Biochemist: The target is the bacterial ribosomal silencing factor RsfS: MKILIEKSLDADKAENIICVDLPEGSALADYMFIATGTSSRHVSALARKLKESLQLKNVKGISIEGLSQCDWVVMDAGDVIVHLFRPEVREFYNIEKMWCAEQAILDDVGDQIQA

The starting binder is a nanobody: QVQLVESGGGLVQAGGSLRLSCAVSGRTDYSLMMGWFRQAPGKEREFVATIIWFLGETLYADSVKGRFTISRDTAKNMVFLQMNSLKIEDTALYYCAVPALERNRRTGRLVRRPYWGQGTQVTVSS

The predicted pose of the binder on its target:
Amino acid sequence: MKILIEKSLDADKAENIICVDLPEGSALADYMFIATGTSSRHVSALARKLKESLQLKNVKGISIEGLSQCDWVVMDAGDVIVHLFRPEVREFYNIEKMWCAEQAILDDVGDQIQA
Amino acid sequence: QVQLVESGGGLVQAGGSLRLSCAVSGRTDYSLMMGWFRQAPGKEREFVATIIWFLGETLYADSVKGRFTISRDTAKNMVFLQMNSLKIEDTALYYCAVPALERNRRTGRLVRRPYWGQGTQVTVSS
């Protein structure tokens, strides 16, 4: 799986691709990938293409958060989490928004309870 | 679970320097991103600096660029803010923050959960 993810990100020209093994017993995943796209559209394309490649390998239950703004996109594939960033300095407001929202950013379904 | 403890605040004269520290504990997963925010009396909390843990990439507010440097020590799970050429307007309560990821125990889904420290006071006098 690591090789597939790395090749997909590299083929679609993601920058600064890093794989990090998480400690044994982590509730989060076995490892993470971290990479940078050059724009929100590029980050979206990276996430979509990677999801398609993993689905062809019968990886199920893949979820993606943050696609509407594409400043920090998180793909949860169970054993692996993939983080995709847009590193634009002038867009620091989007980073503040991620941190200043005291309410957790719920998946698209969970927000229905609050309204 | 995640706990953030800031230290290094204090009283300093304008033009002086301070180094803030933030210790992260209770976490078995590495934080992806960490940052510093500040709040002066009667003002809204404002962004100061952030670092993407594994990439080392940094971002600064315009008001502090060239004067402040964020850094990390991956072995010690610490984040630092070196503040040079301090001005009276830098007086504020400084917070360390982390936009952590956690799994919902019931559903197994990832959720974003921001954690904040208690803050450390920086006071710059003329």
């Amino acid at each position: 799986m690591k090789i597939l993810i790395e090749k997909s990100l590299d083929a679609d020209k993601a920058e600064n691709i890093i794989c990090v093994d998480l400690p044994e017993g982590s509730a989060l995943a076995d490892y993470m990938f971290i990479a940078t796209g050059t724009s929100s559209r590029h980050v979206s394309a990276l996430a979509r293409k990677l999801k398609e490649s993993l689905q062809l390998k019968n990886v199920k239950g893949i979820s993606i958060e943050g696609l509407s703004q594409c400043d920090w996109v998180v793909m949860d594939a169970g054993d692996v989490i993939v983080h995709l960033f847009r590193p634009e300095v002038r867009e620091f407001y989007n980073i503040e928004k991620m941190w200043c929202a005291e309410q957790a950013i719920l998946d698209d379904v969970g927000d229905q309870i609050q309204a | 679970q995640v706990q953030l403890v800031e230290s290094g605040g204090g009283l300093v004269q304008a033009g002086g320097s301070l180094r803030l520290s933030c210790a992260v504990s209770g976490r078995t997963d590495y934080s992806l991103m960490m940052g510093w925010f500040r709040q002066a009396p009667g003002k809204e909390r404002e962004f100061v600096a952030t670092i993407i843990w594994f990439l080392g990439e940094t971002l600064y507010a315009d008001s502090v660029k060239g004067r402040f440097t964020i850094s990390r020590d991956t072995a010690k799970n610490m984040v630092f803010l070196q503040m040079n050429s301090l001005k009276i307007e830098d007086t504020a309560l400084y917070y360390c923050a982390v936009p952590a990821l956690e799994r919902n125990r019931r559903t197994g889904r990832l959720v974003r959960r921001p954690y904040w420290g208690q803050g450390t006071q920086v006071t710059v006098s003329s």

How does it sit?

Structural biologist: Every structure and outcome here is computed, not measured. Numbering is sequential along each chain, not an antibody scheme. The binder's CDR1 and CDR2 loops cover a hydrophobic patch on the target's strands, including I34, W72 and F85. CDR3 arginines pair with target E65 and D76, while framework aromatics meet target F92, E96 and W99.

Biochemist: What is the impact of Y30K+L101P+L110N on binding strength?

Structural biologist: Predicted strength drops sharply. Binder Y30 originally rests on target P23, and binder L110 on target D76 and I81. More polar side chains may weaken that packing, but the variant has no reliable pose to inspect.

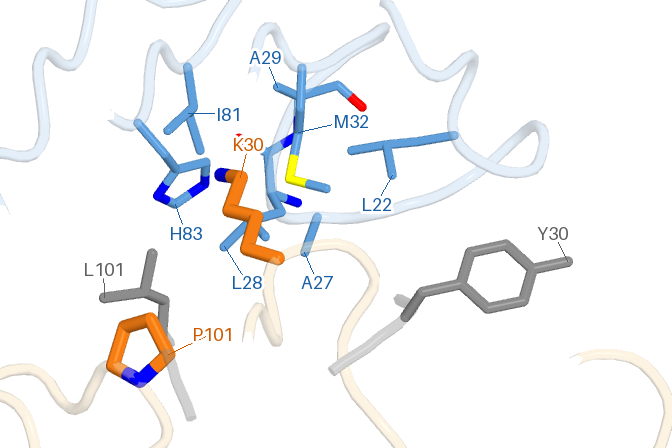
Y30K+L101P overlaid on the earlier pose near target L22, L28 and H83, with old side chains gray, new ones orange and target residues blue. The close-ups each come from a single predicted structure, whose polar contacts are dashed; only those that persist from model to model count as bonds in the text.

Biochemist: What's L32Y+L110G+R112V likely to do to binding?

Structural biologist: It is predicted to diminish it greatly. Valine cannot reproduce binder R112's salt bridge to target E65, and glycine removes the side chain lying against target I81. Either could matter, though the new arrangement is uncertain.

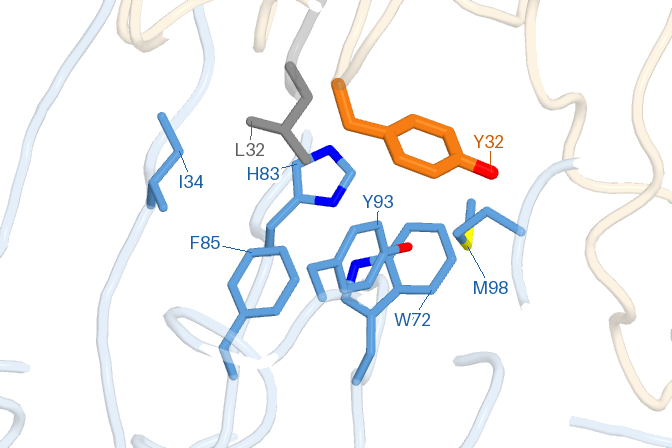
L32Y beside target I34, W72, H83 and F85.

Biochemist: Is L32Y+M34Y+F54Y+L55W likely to make the binder stickier?

Structural biologist: No, it is modelled as less sticky. Binder L32, F54 and L55 all converge on target I34, so enlarging them together may crowd that patch. Without a dependable pose, that remains an inference.

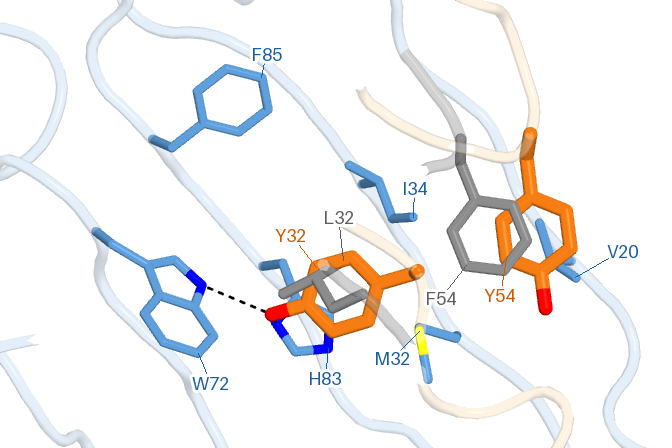
L32Y+F54Y near target M32, I34 and F85.

Biochemist: D29E+L32D+M34L+P114T: keep or toss?

Structural biologist: Toss; computed binding is much worse. The mutations alter binder D29, which hydrogen-bonds to target S26, and binder L32, which sits on the hydrophobic patch. The variant cannot be placed reliably, so the cause is unresolved.

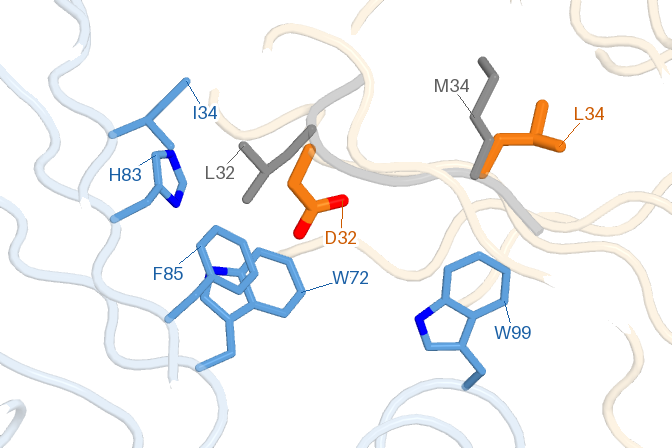
L32D+M34L overlaid on the earlier pose near target W72, F85 and W99.

Biochemist: Does L32G+M34L+G56D make the association less stable?

Structural biologist: Yes, predicted stability falls. Glycine removes binder L32's side chain from the patch, while binder M34 and G56 have little or no contact to lose. Lost packing or a looser loop could contribute, but the new contacts are unknown.

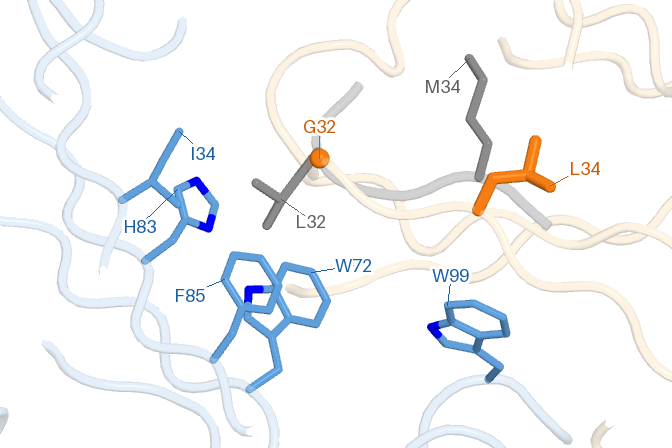
L32G+M34L with target I34, W72, F85 and W99.

Biochemist: How does T28I+R103S+L110M affect binding strength?

Structural biologist: Computed strength decreases. Binder R103 forms a salt bridge with target D76 and hydrogen-bonds to the backbone of target A27, L28 and G78. Short, neutral serine probably cannot span that network, and no clear pose emerges.

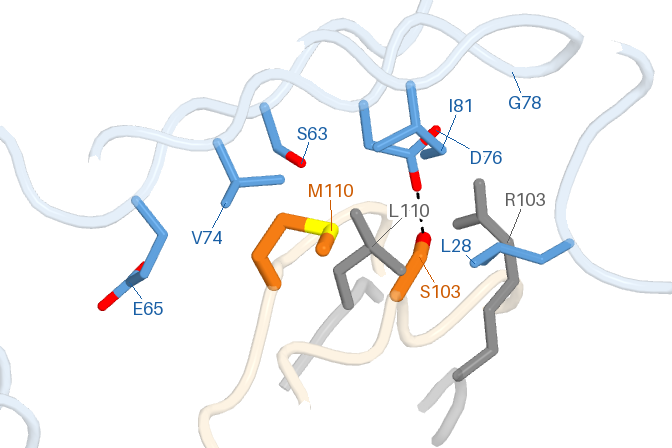
R103S+L110M near target L28, D76, G78 and I81.

Biochemist: What should D29N+G35N+L101F+R112K do to binding?

Structural biologist: Diminish it, by prediction. Binder R112 engages both target E65 and the backbone of target W72. Lysine keeps the charge but lacks arginine's broad hydrogen-bonding group. That is only one candidate, since the variant's placement is unsettled.

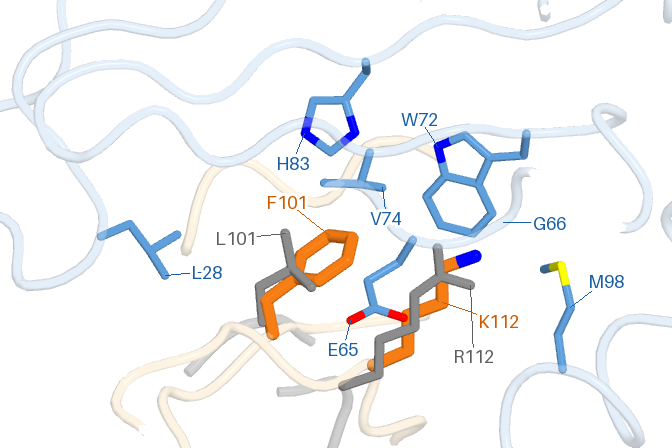
L101F+R112K near target L28, E65, W72 and V74.

Biochemist: Would L32I+M33E+L59I+L110F make it stickier?

Structural biologist: No, it is expected to be far less sticky. Binder M33 lies against target F85 and W99, aromatic surroundings that may suit a charged glutamate poorly. Three packing leucines also change shape, and there is no trustworthy pose to separate the effects.

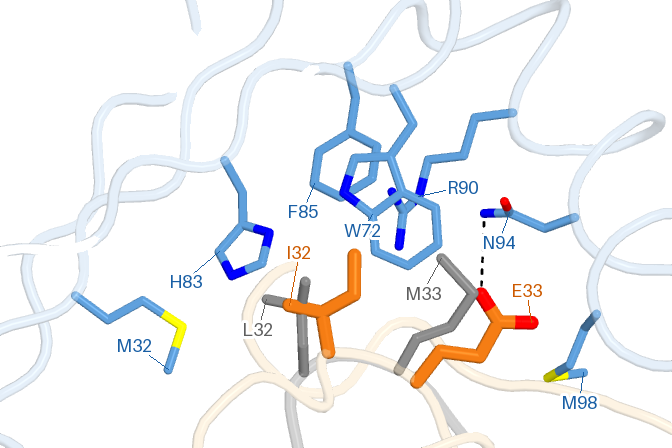
L32I+M33E beside target W72, F85 and M98.

Biochemist: Keep or toss F54I+E102W+R103F+L110N?

Structural biologist: Toss; predicted binding worsens greatly, leaving the pose uncertain. Phenylalanine offers neither binder R103's charge for target D76 nor its side-chain hydrogen bonds. Asparagine may also cover target I81 less well than binder L110 does.

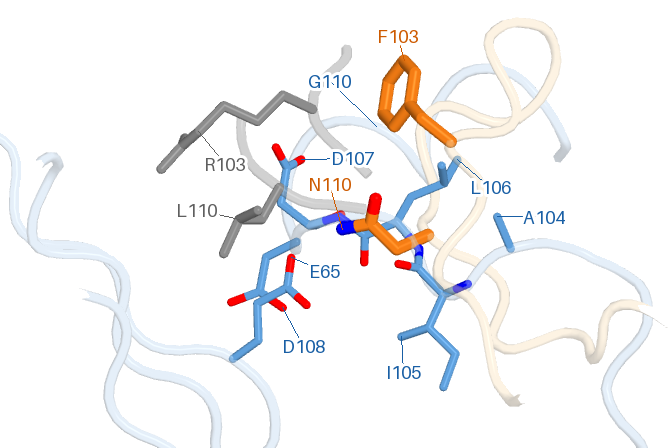
R103F+L110N overlaid on the earlier pose, with target E65, I105, L106 and D107.

Biochemist: Does L59G+R103I+R109H destabilize the association?

Structural biologist: Yes, it is modelled as less stable. Isoleucine cannot form a salt bridge with target D76 either, and glycine removes binder L59's side chain from target V89 and F92. The replacement contacts are unclear. The starting design remains the running best.

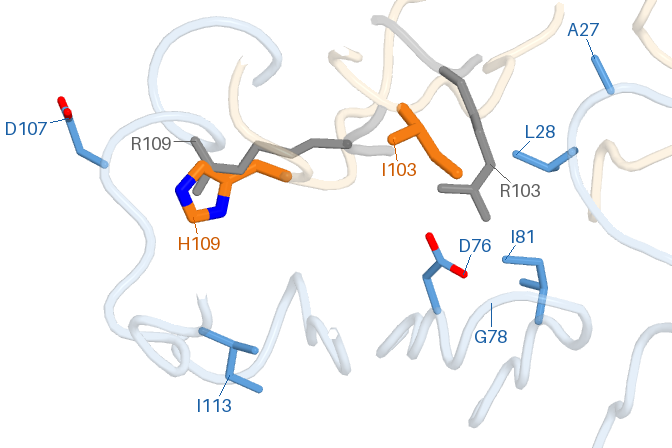
R103I+R109H with target A27, L28, D76 and G78.

Biochemist: What is the impact of L32D+W53T+P99R?

Structural biologist: Predicted binding strength increases greatly, making this the running best. Binder R99 retains proline's packing against target W99, loses that against target W72, and adds a hydrogen bond to target M98's backbone, which proline cannot donate. Binder D32 keeps only target W72 of leucine's partners, and binder position 53 makes no lasting contact before or after.

The pose also shifts: binder M33 trades target F85 for M98, binder T50 meets target I95, and binder I52 reaches target W72. The new bond and seating may explain the gain, but no mutation is isolated. L32D also appears in an earlier, much poorer variant, so its company matters.

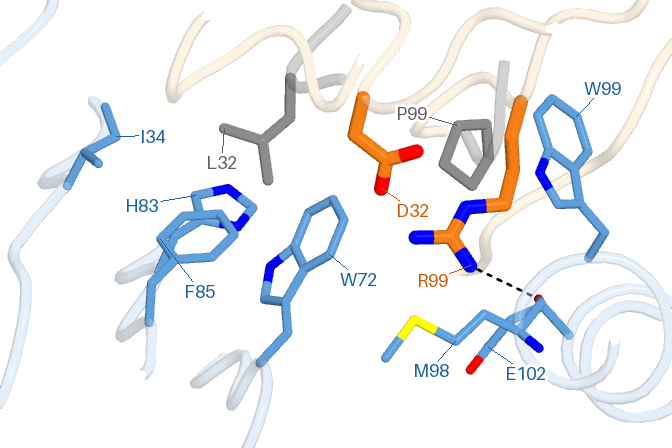
L32D+P99R near target W72, F85, M98 and W99.

Biochemist: From there, what's M34L+R99D+V111L+R113Y likely to do?

Structural biologist: Greatly diminish predicted binding. Aspartate reverses binder R99's charge, and its side chain cannot donate a hydrogen bond to target M98's backbone. The other replaced residues only graze the target, making R99D a reasonable suspect, though no firm pose confirms it.

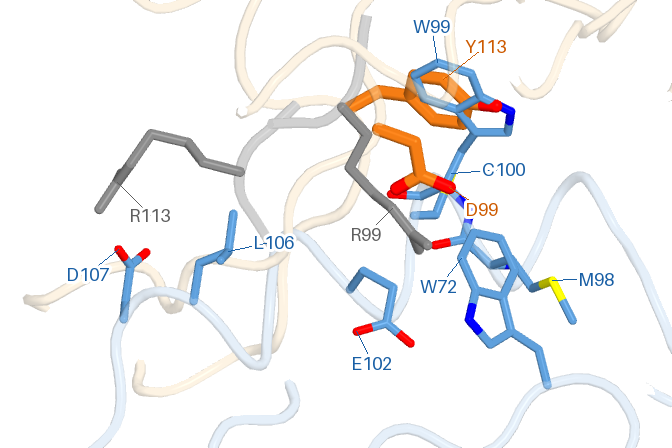
R99D+R113Y overlaid on the earlier pose near target M98, W99 and D107.

Biochemist: Is Y30S+G35S+V98P likely to be stickier?

Structural biologist: No, it is computed to be less sticky. Binder Y30 covers target L22, P23 and L28, whereas serine merely brushes the last. Binder F54 also loses target W72 and F85. Added packing by binder P114 and W116 against target W99 apparently does not compensate.

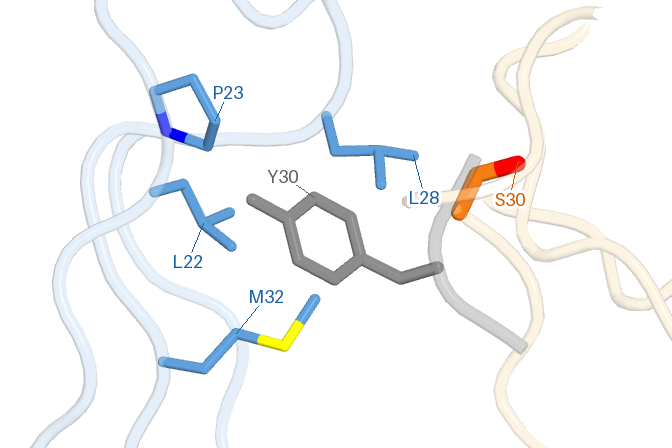
Y30S beside target L22, P23, L28 and M32.

Biochemist: M34L+F54L+L55V+L59A: keep or toss?

Structural biologist: Keep; predicted binding improves, and this becomes the running best. Binder L54 holds target I34, H83 and F85 but releases target M32 and W72. Binder V55 stays on target F85, binder A59 gives up most of leucine's packing, and binder L34 only skims target W99.

Elsewhere, binder E57 gains a hydrogen bond to target V89's backbone and binder R99 reaches target W72, while binder D29 replaces Y30 against target L28. Smaller side chains may let the loops settle better, since the local contacts alone do not explain the gain.

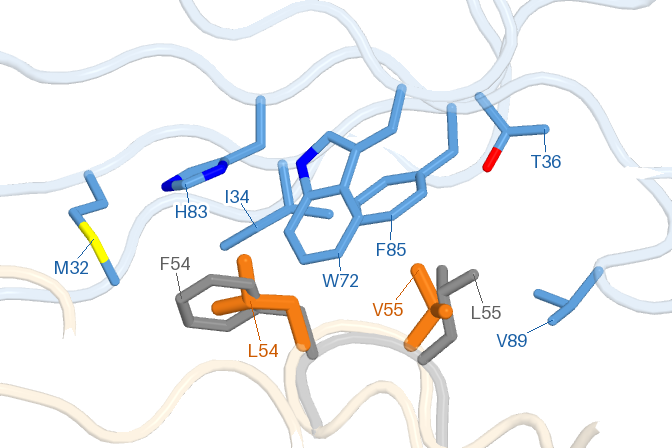
F54L+L55V near target I34, W72, H83 and F85.

Biochemist: Does D32E+L34F+V98G+R103K make the association less stable?

Structural biologist: Yes, far less stable in the prediction. Lysine preserves binder R103's charge but may not bridge target D76 and the nearby backbone at once. Glutamate also lengthens the side chain against target W72. With the pose in doubt, neither can be singled out.

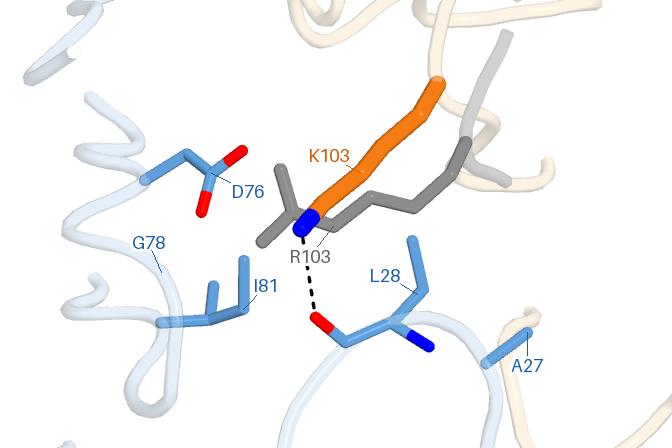
R103K among target A27, L28, D76 and G78.

Biochemist: How does L34I+G35I+L110M+P114K change binding strength?

Structural biologist: Modelled strength falls steeply. Binder L34, G35 and P114 all border target W99, where extra bulk or charge might disrupt the fit. Methionine could also alter packing against target D76 and I81. No reliable placement settles it.

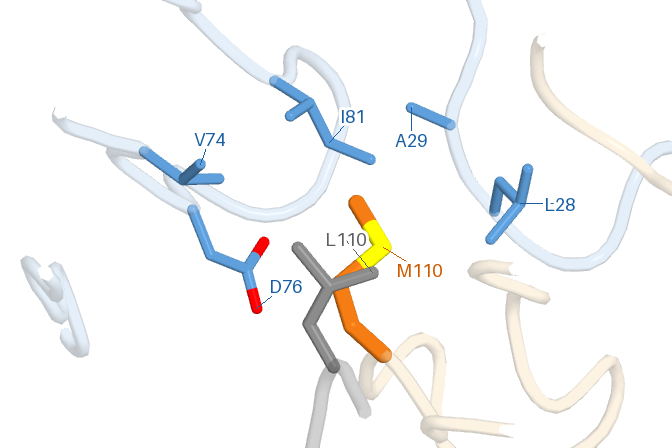
L110M overlaid on the earlier pose near target V74, D76 and I81.

Biochemist: What's R99Q+L101R+R113I likely to do to binding?

Structural biologist: It is expected to diminish it. Binder R101 gains a salt bridge to target E65, and binder Q99 hydrogen-bonds to the backbone of target M98 and W99. However, glutamine loses arginine's packing against target W72, and binder D29 leaves target L28. Those losses may outweigh the gains, but the contacts give no clear explanation.

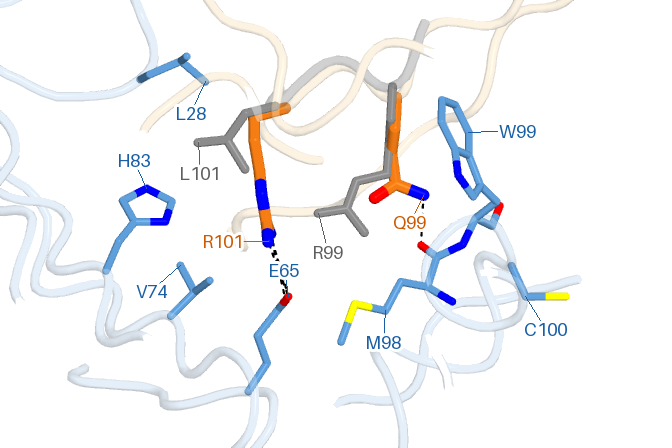
R99Q+L101R with target L28, E65, M98 and W99.

Biochemist: Which design is best overall?

Structural biologist: The one carrying L32D+W53T+P99R and M34L+F54L+L55V+L59A, predicted to bind far better than the start, with a confidently modelled interface: QVQLVESGGGLVQAGGSLRLSCAVSGRTDYSDMLGWFRQAPGKEREFVATIITLVGETAYADSVKGRFTISRDTAKNMVFLQMNSLKIEDTALYYCAVRALERNRRTGRLVRRPYWGQGTQVTVSS

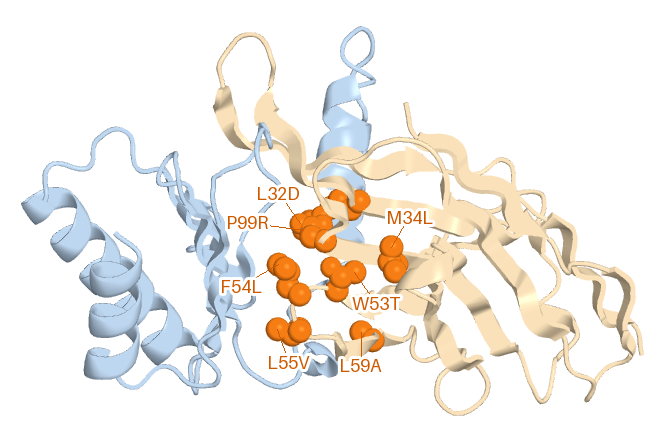
The final complex, with the target pale blue, the binder pale orange and side chains that differ from the start as orange spheres.

Biochemist: So what does this target want from a binder?

Structural biologist: The predictions favor hydrophobic coverage supported by arginines. Binder I52, L54 and V55 gather around target F85, while binder M33, F37 and A97 meet target W99. Binder F47 covers target I95, and binder L110 covers target I81. Arginine suits binder position 99, combining aromatic packing with a hydrogen bond to the target's backbone, and position 103, linking target D76 to neighboring loops. Binder R109 and R112 pair with target E65.

They favor modest aliphatic side chains over larger aromatics at binder 54 and 55, and disfavor variants that replace binder R99, R103, L110 or R112, enlarge G35, or put an acid at position 33. Because every variant combines mutations, these preferences for single positions remain inferences.